# Fitting a nanobody to the strands and loops of a YwqK antitoxin

A surface that mixes greasy and polar groups poses an awkward chemical problem. Valine and isoleucine side chains are best covered by other hydrocarbon, but any nearby lysine, histidine or backbone amide that gets buried along with them needs a partner to replace its water. The site explored here, on a YwqK family antitoxin from Flavobacteriaceae, presents just such a mixture.

The target sequence, possibly one domain of the protein: YFNGLEEGTTKKWYANKQLAEKRLYVDGKKEGIHKGWWENGNKKFEFAVSNDEYTNEFKEWNSNGLLVKHFHYKNGQENGSQKLFYENGKVKANYVIINGKRYGLLGTKNCKNVSDSIFNSK

The starting binder, a 118-residue nanobody: QVQLQESGGGLVQPGGSLRLSCIASGRTSDILFMGWFRQVPGKERTFVSGIMSIGDSTYYVNSVKGRFTISRDRAKNTVYLQMNSLKPEDTAVYYCAALLDDSQDFYWGQGTQVTVSS

Folding the sequences together gives this model.
């Protein structure tokens, strides 16, 4: 491997030496499985990327190890089952994306467009 | 994998009724969503109605609300679309669709023609 920027595996650490991020780049673009951890070593995020675009699964956990986001992507766009959870594990959102349209339950009431605006991409 | 088989299409006069059925087989316990889409030649496939496995929440495009009713028979893994007060604008090929939970695995039937003609 070359230690060139934009090529191969990159890692970042917290001040306490815990691995914080592990990313893969090919030709300067994000590729493969990107992972992140909290300072306590618990998983923070795990997502697939191809040519800088999200693809397949995107997961996030809180610092206590609970899953808080489980999305799916195709060609950089949300696709299929999309779930958000509160910190206590209760369902916050459970919707599907089919042909770019959203269907499903968002909280207790009328669907609001709370998709990507709540969570920044990683 | 999931296989879907539609039935119940046909020719009907304006104001008439049809009932579409979609039977699912295979990994039916993993289905999160089942529903109906329709396609007019030369146009993209558009949403008509759907039902979520959890809570039996139902959804309709505005143009069919009050006229179409989606329902399911869990024991038969079957979803129905009761279509009342049919209009010529409802003429299309109707496709059953299913999505598996915690995935983006979509499955489609072969389609059934609905024709509303005066």
């Amino acid at each position: 491997y070359f230690n060139g920027l934009e090529e191969g595996t990159t890692k970042k650490w917290y001040a306490n030496k815990q691995l914080a991020e592990k990313r893969l780049y090919v030709d300067g673009k994000k590729e493969g499985i990107h992972k992140g951890w909290w300072e306590n070593g618990n998983k923070k995020f795990e997502f697939a990327v191809s040519n800088d675009e999200y693809t397949n699964e995107f997961k996030e956990w809180n610092s206590n190890g609970l899953l808080v986001k489980h999305f799916h992507y195709k060609n950089g766009q949300e696709n299929g089952s999309q779930k958000l959870f509160y910190e206590n594990g209760k369902v916050k959102a459970n919707y599907v994306i089919i042909n770019g349209k959203r269907y499903g339950l968002l909280g207790t009431k009328n669907c609001k467009n709370v998709s990507d605006s709540i969570f920044n991409s990683k | 994998q999931v296989q879907l088989q539609e039935s119940g299409g046909g020719l009907v006069q304006p104001g008439g009724s049809l009932r579409l059925s979609c039977i699912a087989s295979g990994r039916t316990s993993d289905i999160l969503f089942m529903g109906w889409f329709r396609q007019v030649p030369g146009k993209e496939r558009t949403f008509v109605s759907g039902i979520m496995s959890i809570g039996d929440s139902t959804y309709y495009v505005n143009s069919v609300k009050g006229r179409f009713t989606i329902s399911r028979d869990r024991a038969k893994n079957t979803v129905y679309l009761q279509m009342n007060s049919l209009k010529p604008e409802d003429t299309a090929v109707y496709y059953c669709a299913a999505l598996l939970d915690d995935s983006q695995d979509f499955y489609w039937g072969q389609g059934t023609q609905v024709t509303v003609s005066s």

Residues are numbered sequentially along each chain, with no antibody numbering scheme. All structures and changes in binding described here are predictions, and none was measured. A script chose the mutations, and each trial was built on and compared with the current lead, the best design up to that point.

In the starting model, the binder's Leu32, Phe33, Phe37, Leu99 and Phe106 covered a hydrophobic patch formed by the target's Val96 and Ile98. The binder's CDR3 loop ran along the target's Ser81, with Asp101 and Asp102 forming salt bridges to the target's Lys83.

## CDR3 and the surface around the target's Lys83

Trial 1 combined F33Y, L99Y and D101N, and was predicted to be severely damaging. The binder's Phe33 and Leu99 had both rested on the target's Val96, while Asp101 paired with the target's Lys83. No reliable binding mode emerged for the variant. Tyrosine hydroxyls may have been unwelcome on the greasy patch, but the lost charge could also have mattered.

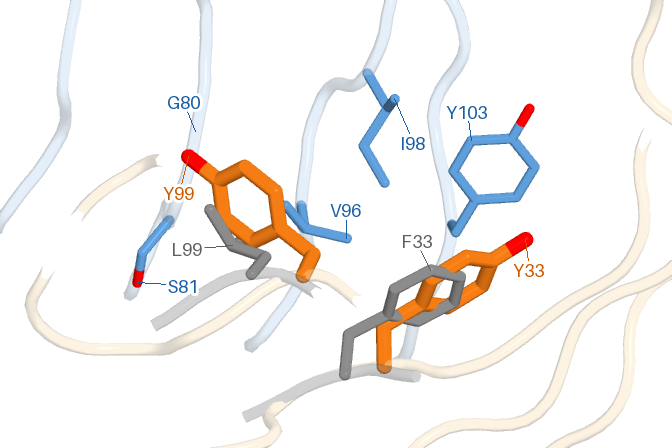
L99Y and F33Y near the target's Gly80, Val96 and Ile98, with old side chains in gray, new ones in orange and target residues in blue. The close-ups each come from a single predicted structure, whose polar contacts are dashed; the text counts only contacts that most of the models share.

With D101N and S103G, trial 2 was inferior by the score. Asparagine could not reproduce the salt bridge to the target's Lys83, and the binder's Ser103 had been hydrogen-bonded, backbone to backbone, to the target's Ser81. Glycine can make that bond too, but its flexibility may have loosened the loop. The model was too uncertain to tell.

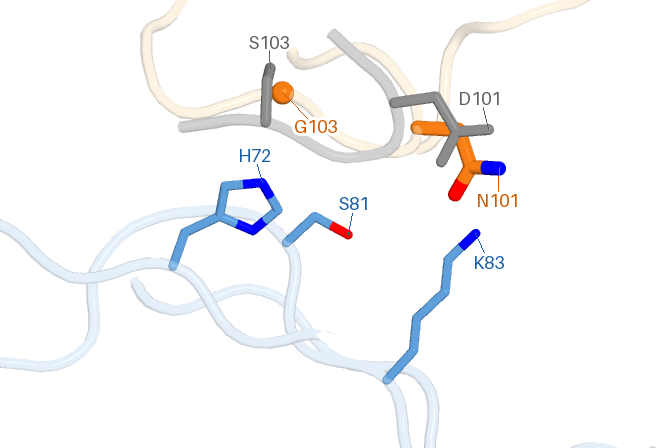
D101N and S103G beside the target's His72, Ser81 and Lys83.

Trial 3 introduced L32Y, Y59W and D101Q, giving what was expected to be a weaker binder. Larger rings replaced the binder's Leu32, on the target's Val96, and Tyr59, on the target's Gly104, while position 101 lost its charge. Crowding was one possibility, though without a dependable pose no single mutation could be blamed.

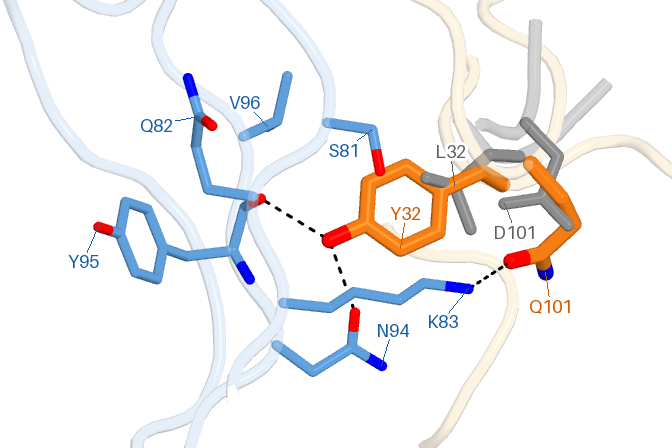
L32Y and D101Q near the target's Ser81, Lys83, Asn94 and Val96.

L100S and D101Y, in trial 4, were predicted to be damaging. The binder's Leu100 had only grazed the target's Ser81, so the more obvious disruption was a bulky ring replacing the salt bridge to the target's Lys83. That remained an inference, since the variant could not be placed with confidence.

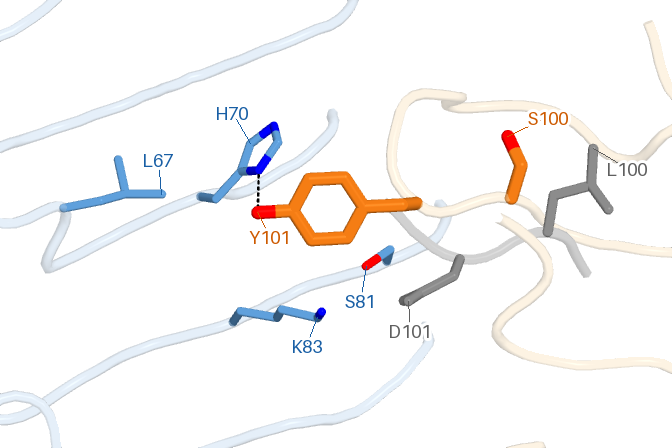
D101Y and L100S near the target's Leu67, His70, Ser81 and Lys83.

Trial 5 paired Y59H with S103Q and came out inferior by the score. Histidine offered a smaller, more polar ring to the target's Gly104, and glutamine put a longer side chain where the binder's backbone met the target's Ser81. The new contacts were unresolved, leaving the cause open.

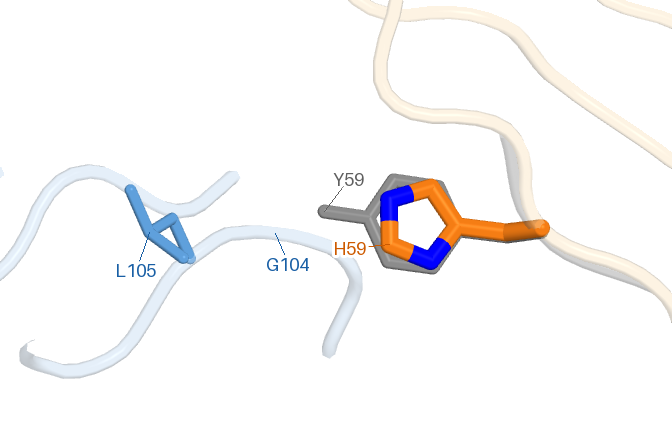
Y59H beside the target's Gly104 and Leu105, with the variant laid onto the earlier design's pose.

In trial 6, D101T and Q104N were predicted to be tolerated, with essentially no change. The binder's Thr101 replaced the salt bridge with a hydrogen bond to the target's Lys83. The shorter Asn104 still lay against the target's His72 and bonded to the backbone of its Tyr73, while reaching its Asn79 through a backbone hydrogen bond. A charge at binder position 101 thus seemed dispensable, but the starting design remained the current lead.

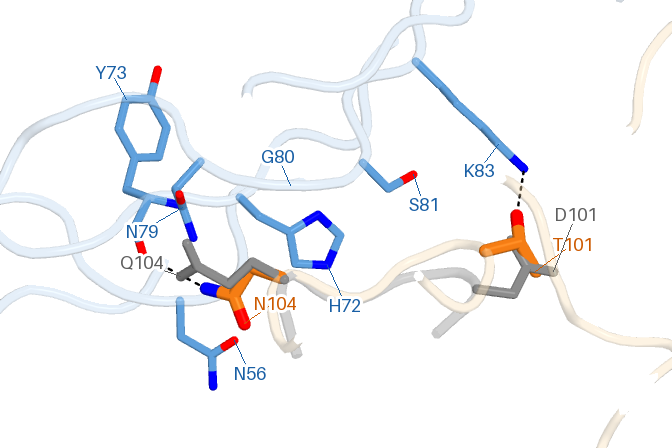
Q104N and D101T among the target's His72, Tyr73, Asn79 and Lys83.

Trial 7 made D102N and Q104N, and the result was expected to be a stronger binder. Like the aspartate before it, the binder's Asn102 sat against the target's His70 and made backbone hydrogen bonds with its His72 and Ser81, but it now met the target's Lys83 through a hydrogen bond. Asn104 kept the target's His72 and Tyr73 but lost Asn79, and the binder's Tyr59 gained a bond to the backbone of the target's Gly104.

A neutral amide may be cheaper to bury than a carboxylate, although neither mutation was tested alone. Both were carried forward in the new current lead.

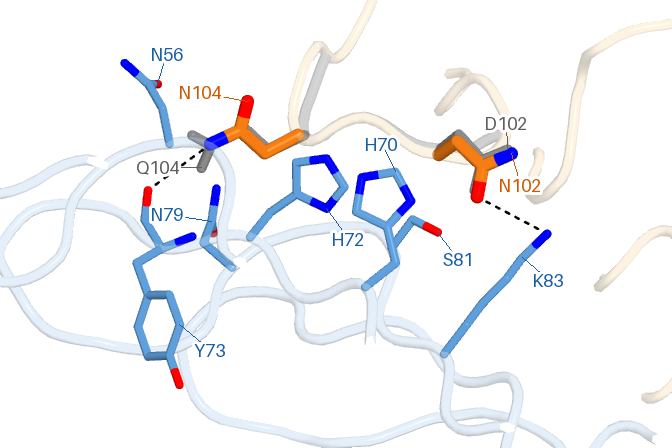
Q104N and D102N beside the target's His70, His72, Asn79, Ser81 and Lys83.

Trial 8 brought F33I, Y59K and N102K, a set predicted to be highly damaging, and yielded no trustworthy pose. It removed the binder's aromatic rings from the target's Val96 and Ile98 and from its Tyr103 and Gly104. It also put a lysine where the binder's Asn102 had bonded to the target's Lys83, making charge repulsion a plausible contributor.

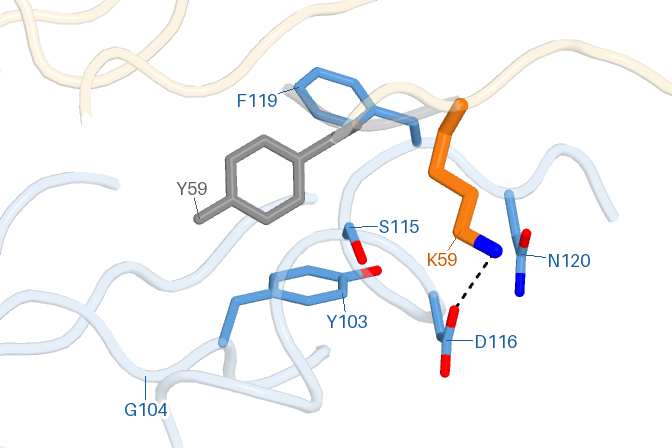
Y59K near the target's Tyr103, Gly104 and Asp116.

## The binder's loops and the rim of the site

Trial 9, with D56G, L100Y and N104Q, was superior by the score. Restoring the binder's longer Gln104 brought hydrogen bonds to the target's Asn56 and Asn79 while preserving the contacts with its His72 and Tyr73. Neither Gly56 nor Tyr100 of the binder touched the target consistently, and their predecessors had done little there.

The pose also shifted toward the target's C-terminal tail. The binder's Ala24 met the target's Phe119, and its Thr28 and Asp30 made backbone hydrogen bonds with the target's Ser117, although its Asn102 let go of the target's Lys83. The contacts did not reveal which mutation caused the shift. All three were kept, and this variant became the current lead.

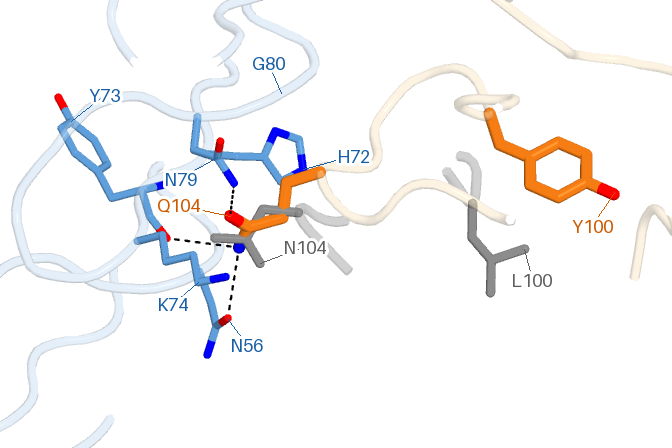
N104Q and L100Y near the target's Asn56, His72, Tyr73 and Asn79.

F33L and D101Q followed in trial 10 and were predicted to be advantageous. The binder's Gln101 traded the salt bridge for a hydrogen bond to the target's Lys83, and also bonded to the backbone of the target's Val114 and Asp116 while resting on its Ser115. Glutamine is longer than aspartate and both donates and accepts hydrogen bonds, which plausibly let it link strand and tail.

The binder's Leu33 only brushed the target's Val96, Ile98 and Ile118, where phenylalanine had sat firmly on the first two. The binder's Asn102 regained the target's Lys83, while Asp30 lost its bond to the target's Ser117 and Leu99 left the target's Gly80. D101Q had fared differently in trial 3, with other companions and before the shift, so its value may depend on context. Both mutations passed into the current lead.

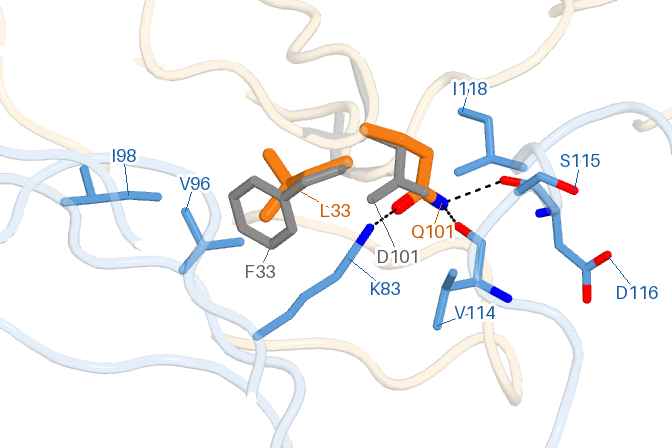
D101Q and F33L near the target's Lys83, Val96, Ile98, Val114, Ser115 and Asp116.

## CDR1, CDR2 and the target's tail

Trial 11 tested T28S, L32V and S53Y, and was expected to give a much weaker binder. The first two trimmed side chains that had touched the target's Phe119 (Thr28) and its Ser81 and Val96 (Leu32). The binder's Ser53 had nestled against the target's Asp116, Ser117 and Ile118, where a tyrosine may not have fitted. No convincing pose was available to check this.

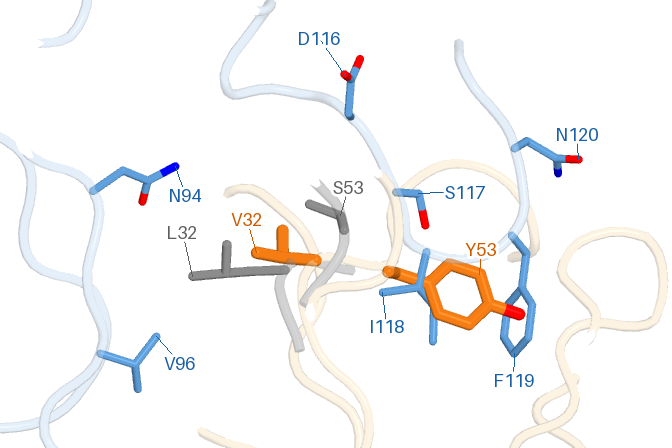
L32V and S53Y near the target's Val96, Asp116 and Ile118, with the variant laid onto the earlier design's pose.

The I54Q and N102Q variant of trial 12 was far inferior by the score, and its placement was uncertain. The binder's Ile54 had leaned on the target's Asn94, while Asn102 fitted among the target's His70, His72, Ser81 and Lys83. An extra methylene may have pushed the amide out of position, though the loss of isoleucine could equally have contributed.

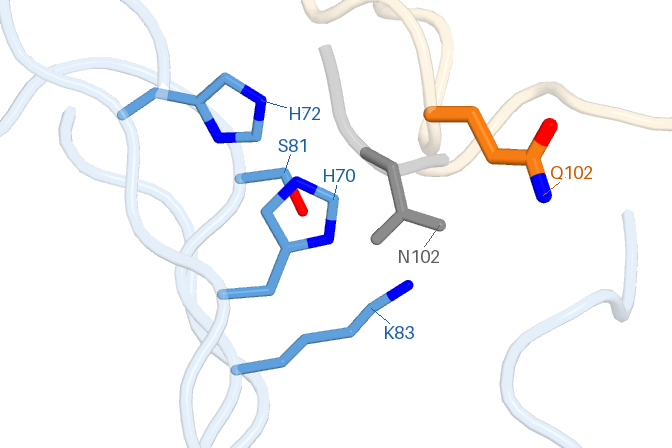
N102Q among the target's His70, His72, Ser81 and Lys83, with the variant laid onto the earlier design's pose.

Trial 13 put N102Q together with I31L and Y59R, and was predicted to be severely damaging. The binder's Ile31 had held the target's Ile118 through packing and backbone pairing, and Tyr59 had covered the target's Tyr103 and Gly104. Again no pose was credible. The recurrence cast suspicion on N102Q without isolating it.

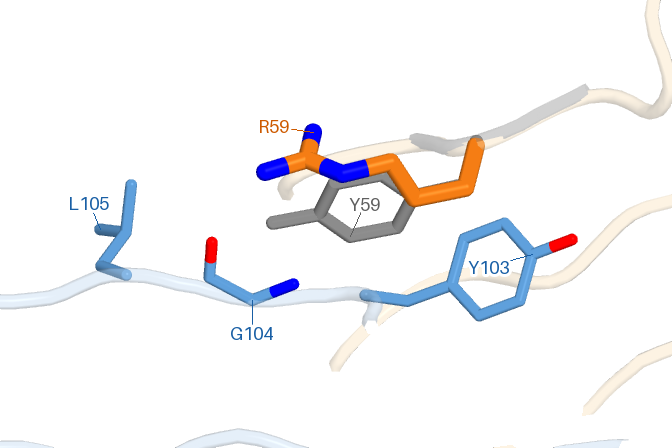
Y59R beside the target's Tyr103, Gly104 and Leu105, with the variant laid onto the earlier design's pose.

For S29F, L32W and Y59I in trial 14, the expectation was a far weaker binder. The binder's Phe29 gained a backbone bond with the target's Ser117, and Trp32 spread beyond the target's Ser81 and Val96 onto its Asn94 and Tyr95. However, Ile59 kept only the target's Tyr103, losing Gly104. The binder's Met52 and Leu99 also left the target's Val96, and Thr28 left its Phe119. Tryptophan may have won its extra contacts by displacing its neighbors.

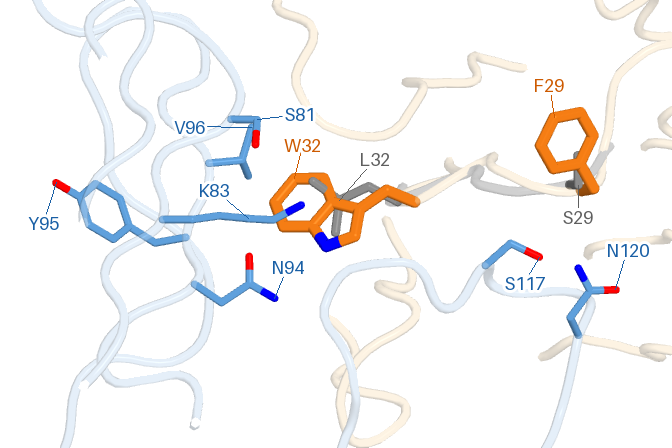
L32W and S29F near the target's Ser81, Asn94, Tyr95, Val96 and Ser117.

M52V and S53L, in trial 15, were predicted to be strongly damaging. The binder's Met52 had spanned the target's Val96 and Gly104, a reach that valine probably lacked. Leucine added bulk at position 53 and removed the hydroxyl that had bonded to the backbone of the target's Asp116. With no settled pose, both explanations stayed tentative.

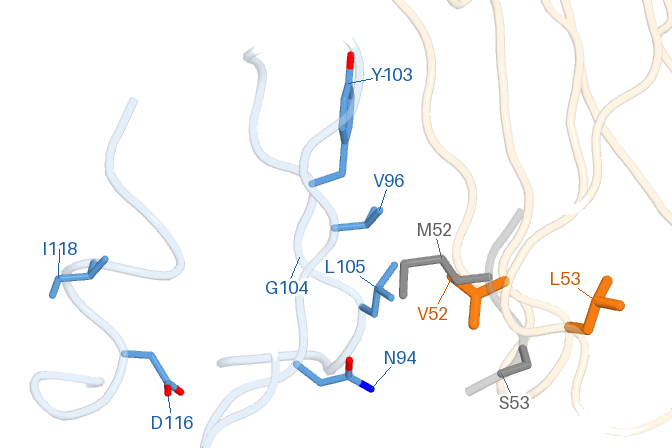
M52V and S53L near the target's Val96, Gly104, Asp116 and Ile118.

## The hydrophobic patch and its borders

Trial 16 joined L99S to F106W and proved far inferior by the score. The binder's Leu99 had covered the target's Val96, and Phe106 its Ile98. Serine may have left a polar gap while tryptophan crowded the patch, but the modelling could not position the variant reliably.

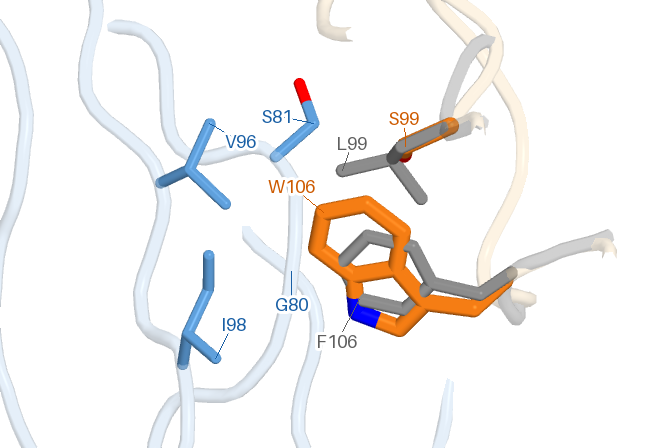
L99S and F106W near the target's Val96 and Ile98, with the variant laid onto the earlier design's pose.

In trial 17, D30L and Q101I were predicted to be very damaging. The binder's Ile101 still touched the target's Ser115 but could not hydrogen-bond to its Lys83, Val114 or Asp116. Leu30 made a backbone bond with the target's Ser117, which Asp30 had merely skimmed. The binder's Ile51 and Arg72 reached the target's Ile118, while Thr28 lost its Phe119. The added packing apparently did not make up for the missing polar links.

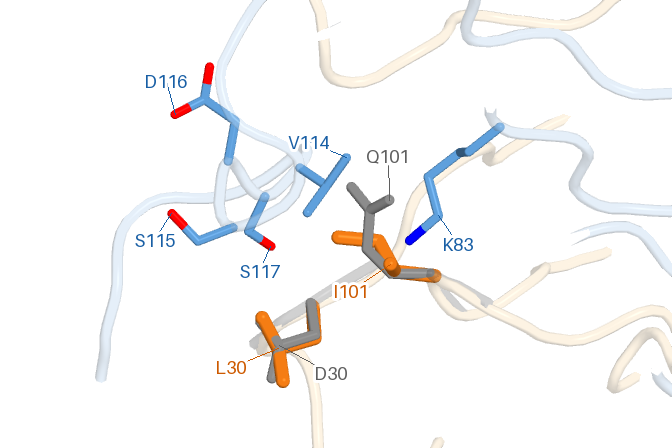
Q101I and D30L beside the target's Lys83 and its stretch from Val114 to Ser117.

Trial 18 made Y59F and L99F, producing what was expected to be a much weaker binder with no well-defined pose. Phenylalanine at binder position 59 lacked the hydroxyl that had bonded to the backbone of the target's Gly104. At position 99, a rigid ring may have suited the target's Val96 less well than leucine did.

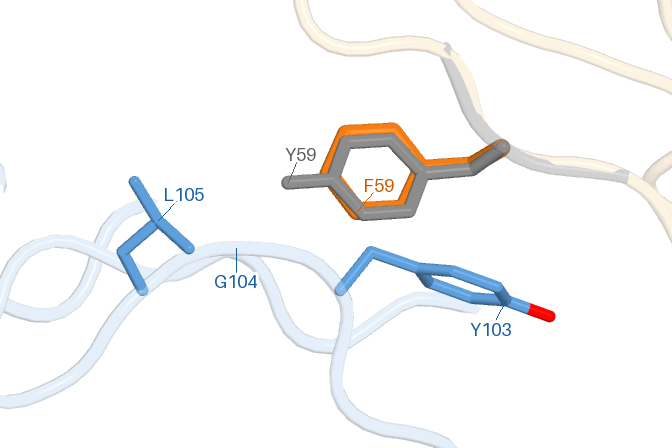
Y59F beside the target's Tyr103 and Gly104, with the variant laid onto the earlier design's pose.

With S53A and F106L, trial 19 was inferior by the score. The binder's Ala53 stayed against the target's Ser117 and Ile118 but lost Asp116, and Leu106 made no lasting contact where phenylalanine had covered the target's Ile98. The binder's Leu33 settled onto the target's Ile98 and Leu99 onto its Gly80, while Phe47 left Ile98 and Thr28 left the target's Phe119. These smaller side chains seemed to give up more than the rearrangement recovered.

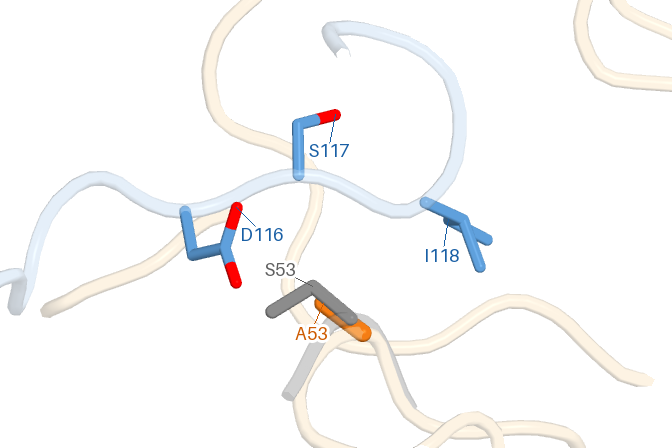
S53A beside the target's Asp116, Ser117 and Ile118.

## What this target asks of a binder

The best design overall came from trial 10 and carried F33L, D56G, L100Y, D101Q and D102N, with position 104 back at glutamine. It was expected to be a far stronger binder than the starting nanobody, though its modelled interface was only moderately certain.

Its sequence: QVQLQESGGGLVQPGGSLRLSCIASGRTSDILLMGWFRQVPGKERTFVSGIMSIGGSTYYVNSVKGRFTISRDRAKNTVYLQMNSLKPEDTAVYYCAALYQNSQDFYWGQGTQVTVSS

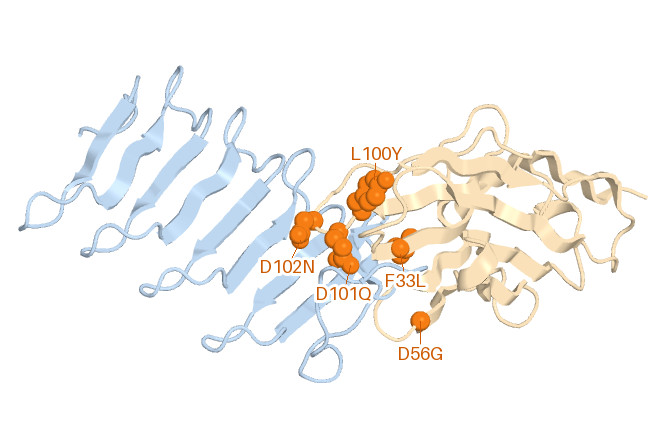
The whole final complex, with the target in pale blue, the binder in pale orange and the side chains that differ from the start as orange spheres.

Along the target's polar strands, the predictions favored neutral amides of particular lengths. The binder's Gln101 linked the target's Lys83 to the tail backbone, Asn102 fitted by the target's His70 and Lys83, and Gln104 reached the target's Asn56, Tyr73 and Asn79. Between them, the binder's Ser103 paired with the backbone of the target's Ser81.

On the hydrophobic patch, the models favored keeping the binder's Leu32, Met52 and Leu99 over the target's Val96, and its Phe37, Phe47 and Phe106 over the target's Ile98. The binder's Tyr59 supplied both a ring and a hydroxyl for the target's Tyr103 and Gly104. At the tail, the binder's small, polar Ser53 bonded to the target's Asp116, while Thr28, Ile31, Met34 and nearby framework residues gathered around the target's Ile118 and Phe119.

The predictions argued against aromatic bulk at binder positions 32 and 99, large side chains at 53, a hydrocarbon side chain at 101, a longer or positive one at 102, and replacing Tyr59. Because every trial changed several residues, these preferences are inferences from combinations. Together they favor snug hydrophobic cover on the patch, bordered by uncharged hydrogen-bonding groups that reach the target's Lys83 and its exposed backbone.